# Supplementary Note: Side-chain changes in a minibinder against a Copia-like N-terminal domain

The target is the retrotransposon Copia-like N-terminal domain-containing protein from the mimosoid clade.

Target sequence: MASDSTSAQTQQTSTQTQPTTSPSIASAIPIPSTDLSSPYYIHPNENPALVLVAPPLDGQNYHGWARAMRMALLSKNKLQFVDGSLLPPPSSDPIFPIWQRCNNLVQGWLMRSISPTIAMSILWFDTAHEIWNDLRSRFS

Starting sequence of the binder: SDREELLRLIRRYAREAGYSEEEAAEFLEFIMGLKDVAAEIPDPEGRQEGINATIELAQQYTEVAKAEKAAQ

Every effect reported here rests on how a structure prediction model rates the interface, so structures and outcomes alike are computed, not measured.

## The loop at position 41 and the helices beside it

As long as E26→M, I41→K and L57→E are included together, the binder is predicted to underperform the parent sequence, here the starting sequence. In the parent, E26 on helix 2 lies against the target's W124, I41 in the following loop touches N47, and L57 on helix 3 meets R112. The model finds no reliable placement for the changed binder, so the contacts do not show which of the three changes does the harm. The parent sequence stays as it is.

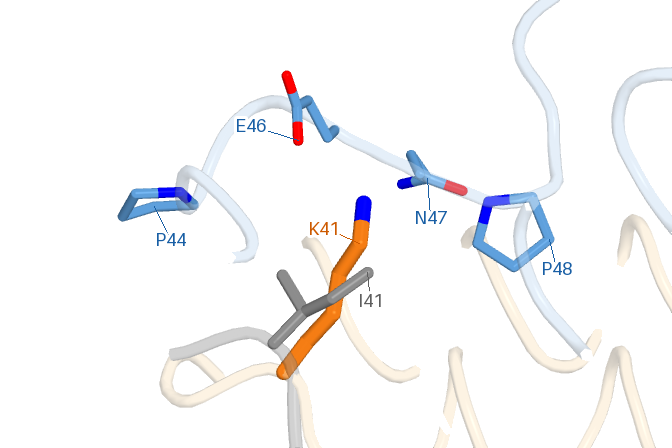
Close-up of I41→K, with the old side chain gray, the new one orange and the target's P44, E46, N47 and P48 blue; the variant is laid onto the earlier design's pose. Throughout, dashed lines are the polar contacts of just the one model drawn; the discussion ignores those that don't recur across predictions.

L34→V with I41→T — predicted call: worse. L34, on helix 2, sits against the target's P48 and G108 in the parent sequence, while I41 touches N47. Neither new side chain can be placed with confidence. Valine is shorter than leucine and probably fills the space beside P48 less well, though the pairing leaves the share of each change open. Neither is kept.

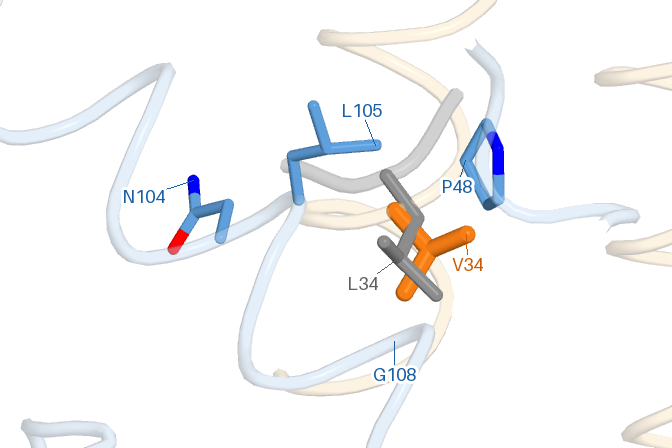
Close-up of L34→V beside the target's P48, N104, L105 and G108.

Given A38→F and E40→W, the model expects binding that is diminished. Both positions lie near the end of helix 2. A38 is a small residue against the target's P48, and E40 forms a salt bridge with R101. The altered interface is not resolved clearly enough to read new contacts. Two large aromatic side chains may simply be too bulky here. The parent sequence is again unchanged.

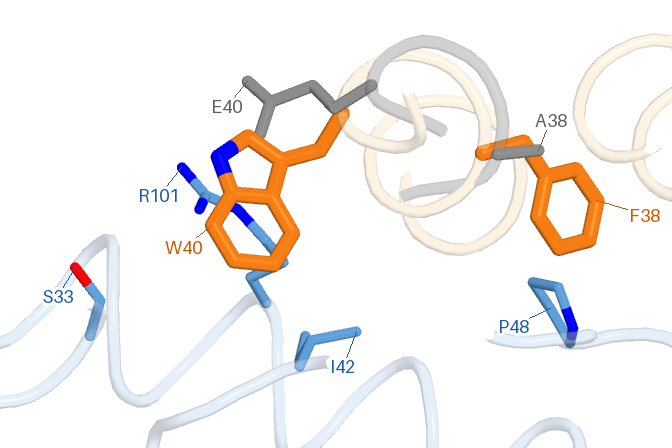
Close-up of A38→F and E40→W, with the target's S33, I42, P48 and R101.

Regarding the target, the variant with E40→A, I41→T and Y61→F is predicted to be a far better binder than the parent sequence. The gain comes even though A40 has no steady contact and the salt bridge to the target's R101 is gone. T41 makes only slight contact with P44, E46 and N47. On helix 3, F61 stays against M111, A119, M120 and L123 but leaves P116. Elsewhere, L34 gains N104 and Y19 loses M120. Removing the tyrosine hydroxyl may suit the mostly greasy surroundings of position 61, but no single change can be credited. All three are carried forward into the new parent sequence.

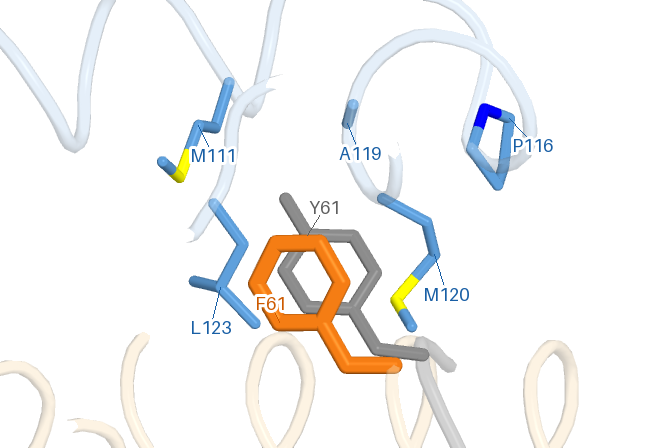
Close-up of Y61→F among the target's M111, P116, A119, M120 and L123.

In terms of binding the target, Y19→M, T41→V and L57→A together presumably make the binder far inferior to the parent sequence, by the model's prediction. Before the changes, Y19, in the loop ahead of helix 2, rests on the target's W124; T41 lightly meets P44, E46 and N47; and L57 grazes M111. Afterward, the model offers no dependable pose. Methionine lacks the aromatic ring that Y19 sets against W124, which may contribute, but the three effects are not separated. None of the changes is retained.

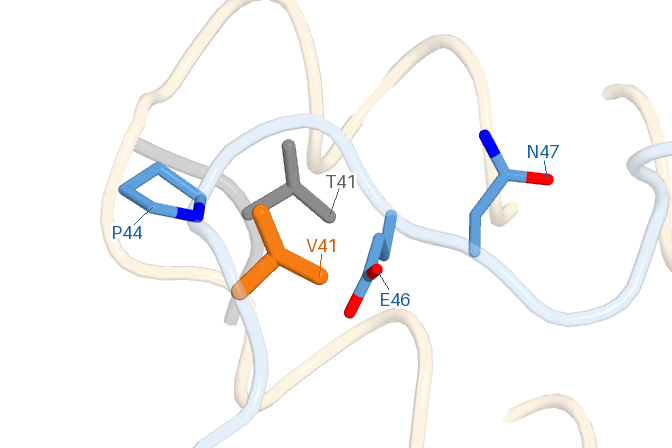
Close-up of T41→V near the target's P44, E46 and N47.

## Position 26 on helix 2 and the inner face of helix 3

E26→A, T54→L and V64→A: a far worse binder, as predicted. In the parent sequence, E26 lies along the target's W124, T54 on helix 3 has a slight contact with P48, and V64, farther along that helix, sits against P116 and M120. The new arrangement cannot be read with confidence. The two alanines shorten side chains that touch the target, which probably costs contact, while the part played by T54→L is unknown. The parent sequence does not change.

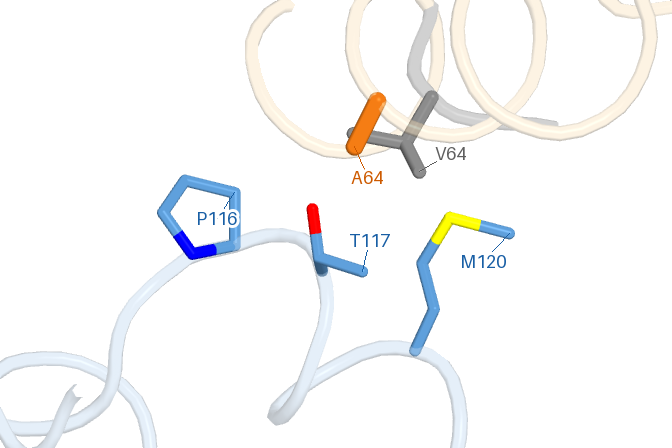
Close-up of V64→A with the target's P116, T117 and M120.

As long as E26→R and A53→F are included, the binder is predicted to track the parent sequence closely. R26 leaves the target's W124 and forms a salt bridge with D126, a natural pairing of opposite charges. On helix 3, A53 touches only A49, whereas F53 spreads over P48, A49, G108, M111 and R112. V37 also gains P48, T41 gains N47 and F61 gains W124. Against that, F30 loses L123, L34 loses N104 and F61 loses M111, so gains and losses may offset each other. Neither change is carried forward.

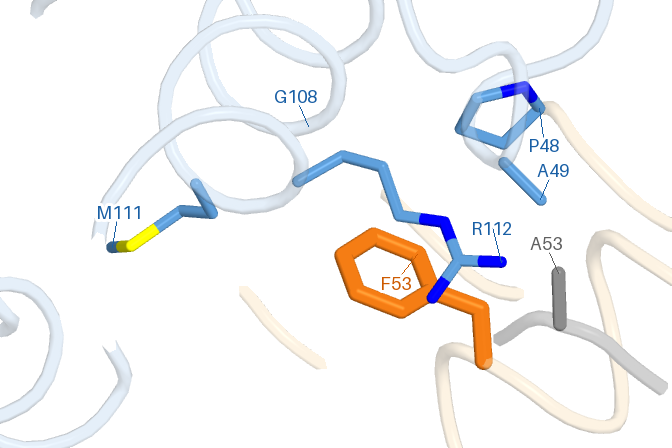
Close-up of A53→F against the target's P48, A49, G108, M111 and R112.

E26→R with G33→D — predicted call: better. The side chain of R26 hydrogen-bonds to the target's N104 and Q107 and to the backbone of F125, stays against W124, and forms a salt bridge with D126. D33, one residue before L34 on helix 2, replaces a glycine that only grazes N104; it contacts R101 and hydrogen-bonds to N104. Nearby, D36 gains a salt bridge with R101, E29 meets Q100, and L34 exchanges N104 for L105. F27 and F30 both lose L123. The added charges probably suit the target's D126 and R101, but the design does not separate the two changes. Both enter the parent sequence.

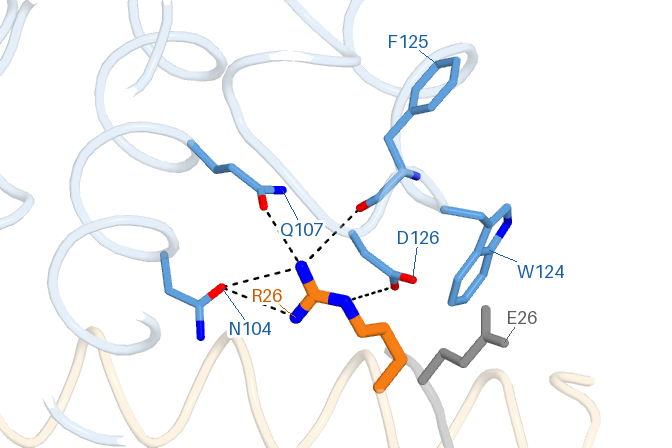
Close-up of E26→R with the target's N104, Q107, W124, F125 and D126.

## The middle of helix 2: positions 27, 30 and 34

Given F27→V, L34→M and V64→I, the model expects binding that is greatly diminished. F27 has a slight contact with the target's W124 in the parent sequence, L34 sits against P48 and L105, and V64 on helix 3 rests on M120. No trustworthy pose emerges after the changes. All three swap one greasy side chain for another, so the loss more likely reflects shape than polarity, at a position or positions that cannot be singled out. The parent sequence remains in place.

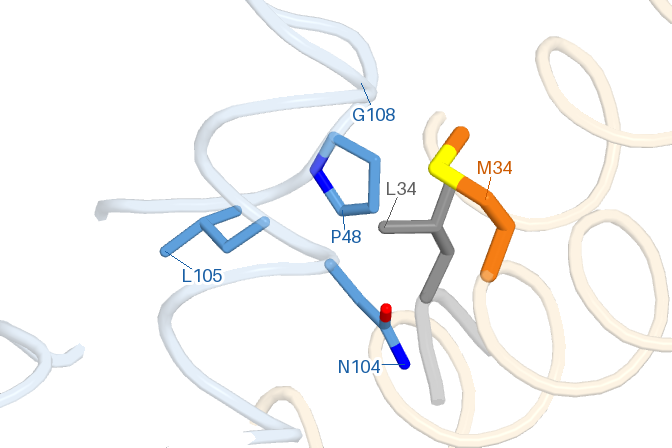
Close-up of L34→M beside the target's P48, N104, L105 and G108.

Regarding the target, the variant with F27→A and L34→V is predicted to be a far worse binder than the parent sequence. This time the contacts are visible. A27 only grazes L123 instead of W124, and V34 keeps P48 but trades L105 for G108. Y19 moves from W124 to M120, and E29 loses both its hydrogen bond and its contact with Q100. New contacts from F30 to L123 and from V37 to N104 do not make up for this. Two smaller side chains probably leave the helix less well seated. Neither is kept.

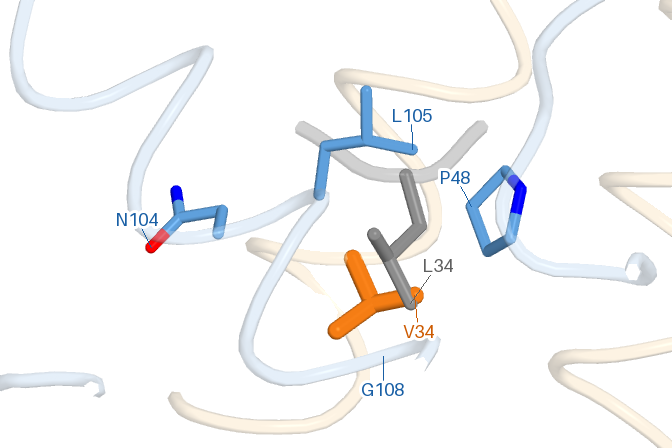
Close-up of L34→V with the target's P48, N104, L105 and G108.

In terms of binding the target, F30→R alone presumably makes the binder inferior to the parent sequence, the model predicts. F30, midway along helix 2, lies against the target's N104, Q107, G108 and M111. R30 instead forms a salt bridge with D126, and its side chain hydrogen-bonds to the backbone of L123 and F125. The whole pose shifts: F27 gains L123 and L34 gains G108 and M111, but Y19 loses W124, R26 loses its hydrogen bond to the F125 backbone, and E29 loses its own to Q100. The new polar contacts probably do not repay the lost aromatic surface. F30 stays in the parent sequence.

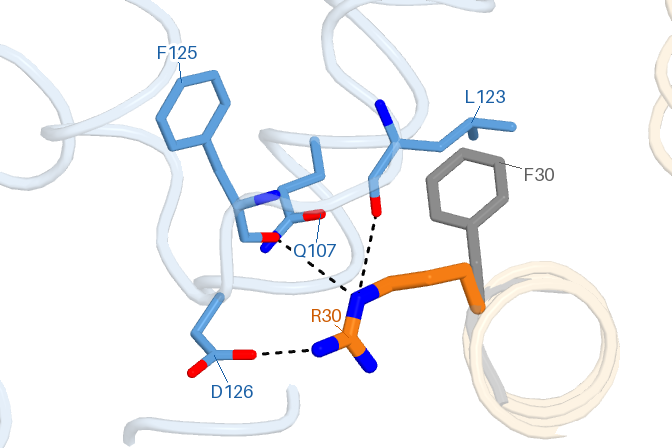
Close-up of F30→R near the target's Q107, L123, F125 and D126, with the old binder laid onto the new pose.

F30→R, L34→V and A53→F: a far worse binder, by prediction. R30 touches the target's N104 and Q107, with side-chain hydrogen bonds to Q107 and to the backbone of L123. V34 retains P48 but loses L105, while F53 widens its contact from A49 to P48, A49, G108 and R112. F27 gains L123, yet R26 loses its bond to the F125 backbone, E29 loses Q100 and V37 loses N47. The broad contact of F53 evidently does not rescue the other losses, perhaps because the greasy surface at 30 and 34 has shrunk. The parent sequence is unaltered.

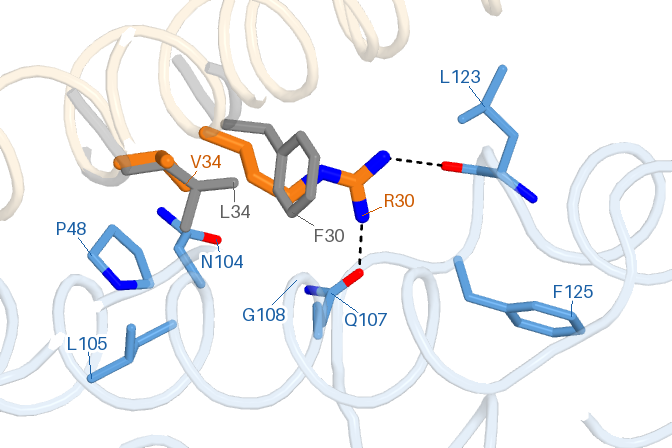
Close-up of F30→R and L34→V with the target's P48, N104, L105, Q107, G108, L123 and F125.

## The W124 edge and the polar face of helix 2

As long as E23→K and A65→H are included, the binder is predicted to outbind the parent sequence. K23, near the start of helix 2, stays against the target's W124, as E23 did. H65, toward the end of helix 3, has no steady contact, where A65 only grazed M120. R26 moves its side-chain hydrogen bond from the backbone of F125 to that of D126 and leaves W124; L34 gains N104 and A53 gains R112. A positive charge beside an aromatic ring is often favorable, so K23 may help, but the contacts explain little of the gain and do not divide it. Both changes are carried forward.

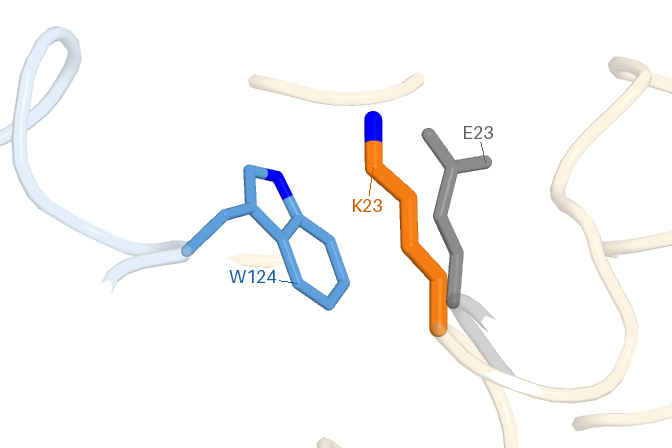
Close-up of E23→K at the target's W124, with the old binder laid onto the new pose.

F30→M with D33→A — predicted call: far worse. M30 keeps the target's M111 and reaches L123 but gives up N104. A33 only grazes N104, whereas D33 holds a salt bridge with R101 and a hydrogen bond to N104. The pose shifts, moving Y19 from W124 to M120 and costing R26 its hydrogen bonds to N104 and Q107. E22 gains W124, and R26 gains a bond to the W124 backbone. Alanine cannot pair with the charge on R101, which is probably part of the loss. Neither change is adopted.

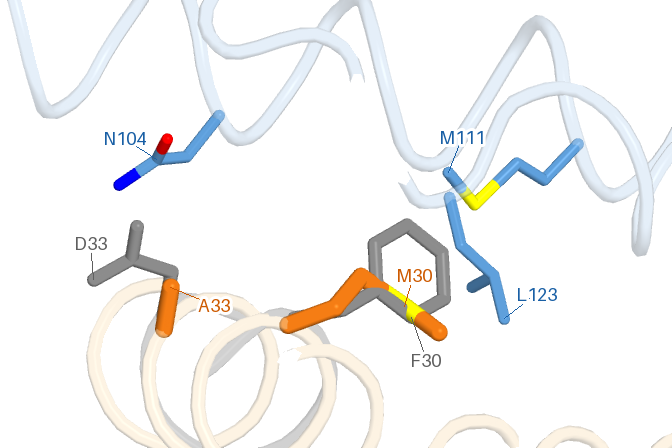
Close-up of F30→M and D33→A with the target's N104, M111 and L123, the old binder laid onto the new pose.

## Helix 3 at position 53, and the turn between the helices

Given A53→E alone, the model expects binding that is greatly diminished. A53 is a small residue against the target's P48, A49 and R112. E53 keeps A49 and R112 and adds a salt bridge with R112, but it loses P48. At the same time, E56 loses its own salt bridge with R112, and E29 loses Q100. The new charge pair thus seems to replace an existing one rather than add to it. A53 remains in the parent sequence.

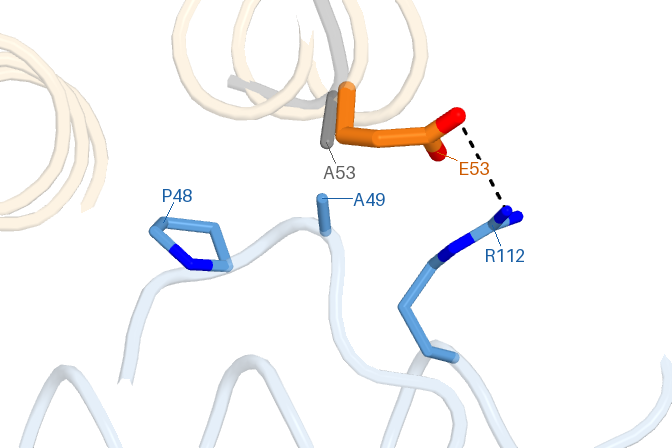
Close-up of A53→E beside the target's P48, A49 and R112.

Regarding the target, the variant with R26→E and L34→V is predicted to be a far worse binder than the parent sequence. R26 hydrogen-bonds through its side chain to N104, Q107 and the backbone of D126, and forms a salt bridge with D126; L34 sits against P48, N104 and L105. The model gives no dependable view of what replaces these contacts. A glutamate would probably repel D126, but the loss is shared with L34→V. The parent sequence keeps R26 and L34.

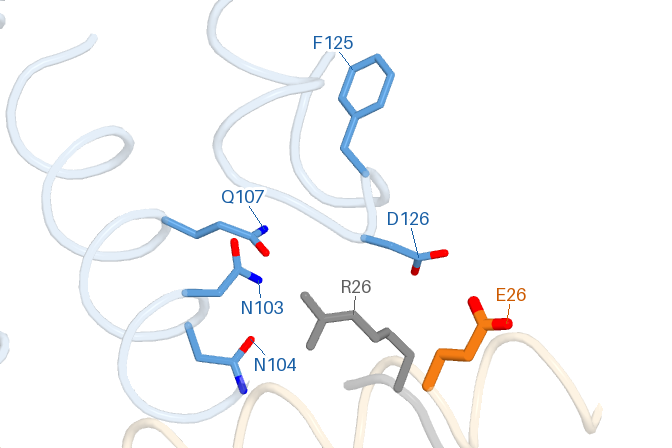
Close-up of R26→E near the target's N103, N104, Q107, F125 and D126, with the variant laid onto the earlier design's pose.

In terms of binding the target, A39→P and G46→Q presumably make the binder far inferior to the parent sequence, again as a prediction. A39, on helix 2, has no steady contact with the target, while G46, at helix 3, hydrogen-bonds through its backbone to the target's N47. The changed interface is not placed reliably. Proline tends to disrupt a helix, so A39→P may do its damage through the binder's fold; the effect of G46→Q cannot be told apart. Neither change is kept.

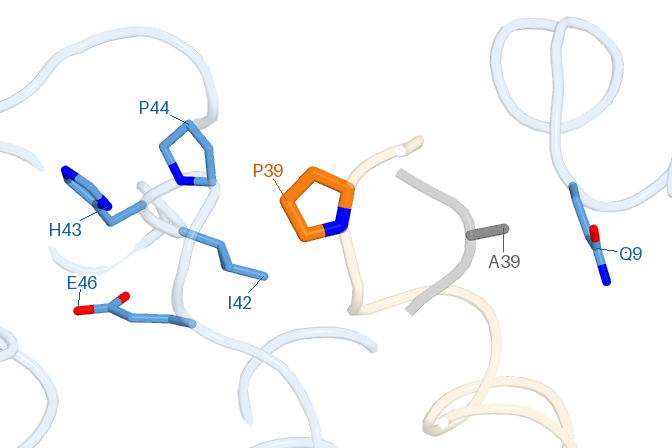
Close-up of A39→P with the target's Q9, I42, H43, P44 and E46, the variant laid onto the earlier design's pose.

## The loop at position 19, and position 30 again

Y19→F: a better binder, the model predicts. F19 holds the same place against the target's W124, and R26 regains contact with that residue. Because this is the only change, the gain belongs to it. The hydroxyl of Y19 has no hydrogen bond to the target in the parent sequence, so losing it probably costs little while the aromatic ring remains. F19 is carried forward.

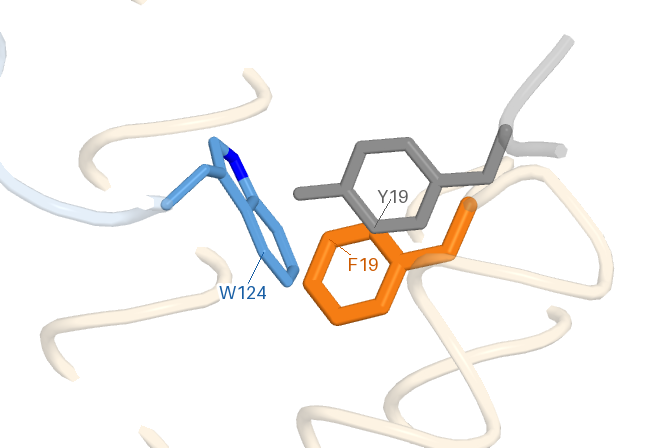
Close-up of Y19→F at the target's W124.

As long as Y13→F, F30→R and D43→N are included, the binder is predicted to underperform the parent sequence by a wide margin. Positions 13, on helix 1, and 43, in the loop, have no steady contact before or after. R30 keeps N104 but loses Q107 and M111, and its side chain hydrogen-bonds to the backbone of L123 and F125. R26 loses N104, Q107 and W124, gaining only a bond to the W124 backbone, while V37 gains P48. The lost aromatic contact at position 30 is a likely contributor, though the other two changes are not excluded. None is adopted.

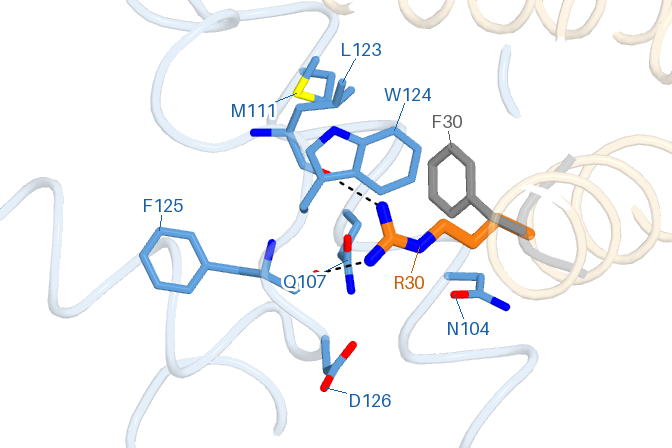
Close-up of F30→R with the target's N104, Q107, M111, L123, W124, F125 and D126.

## The final design

The best design overall is the parent sequence that carries F19. It differs from the starting sequence by Y19→F, E23→K, E26→R, G33→D, E40→A, I41→T, Y61→F and A65→H, and is predicted to bind far better.

Final sequence of the binder: SDREELLRLIRRYAREAGFSEEKAARFLEFIMDLKDVAAATPDPEGRQEGINATIELAQQFTEVHKAEKAAQ

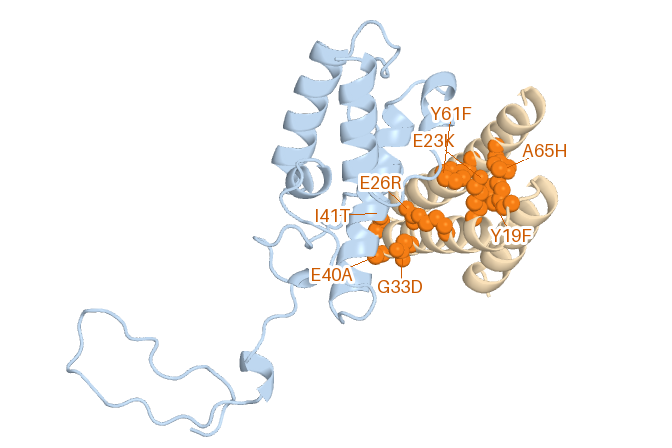
The whole final complex, with the target pale blue, the binder pale orange, and the side chains that differ from the start shown as orange spheres.

## What this target wants from a binder

The predictions favor a helix 2 that combines greasy and charged side chains. At position 19, just ahead of it, an aromatic ring without a hydroxyl suits the target's W124. Position 30 favors phenylalanine: arginine is worse even as the only change, and methionine fares badly alongside D33→A. Leucine at 34 is also favored, since every design with valine or methionine there does worse, though always with other changes present.

Charge matters where the target offers a partner. Arginine at 26 can pair with D126, and aspartate at 33 with R101. Their benefit appears in a shared design, so its division is uncertain. Lysine at 23 is compatible with W124, on similarly shared evidence. A charge is not automatically useful, however: E40 can be lost within an improved design, and a glutamate at 53 is harmful on its own despite its salt bridge with R112.

On helix 3, the predictions favor a small residue at 53, phenylalanine at 61 near M111, L123 and W124, and valine at 64, the last two on evidence from combined changes. Phenylalanine at 53 widens contact without a predicted gain. Bulky aromatics at 38 and 40, and proline at 39, are best avoided, with the caution that none was tried alone. The broad lesson is to judge a change by what the whole interface keeps, not only by the contacts the new side chain gains.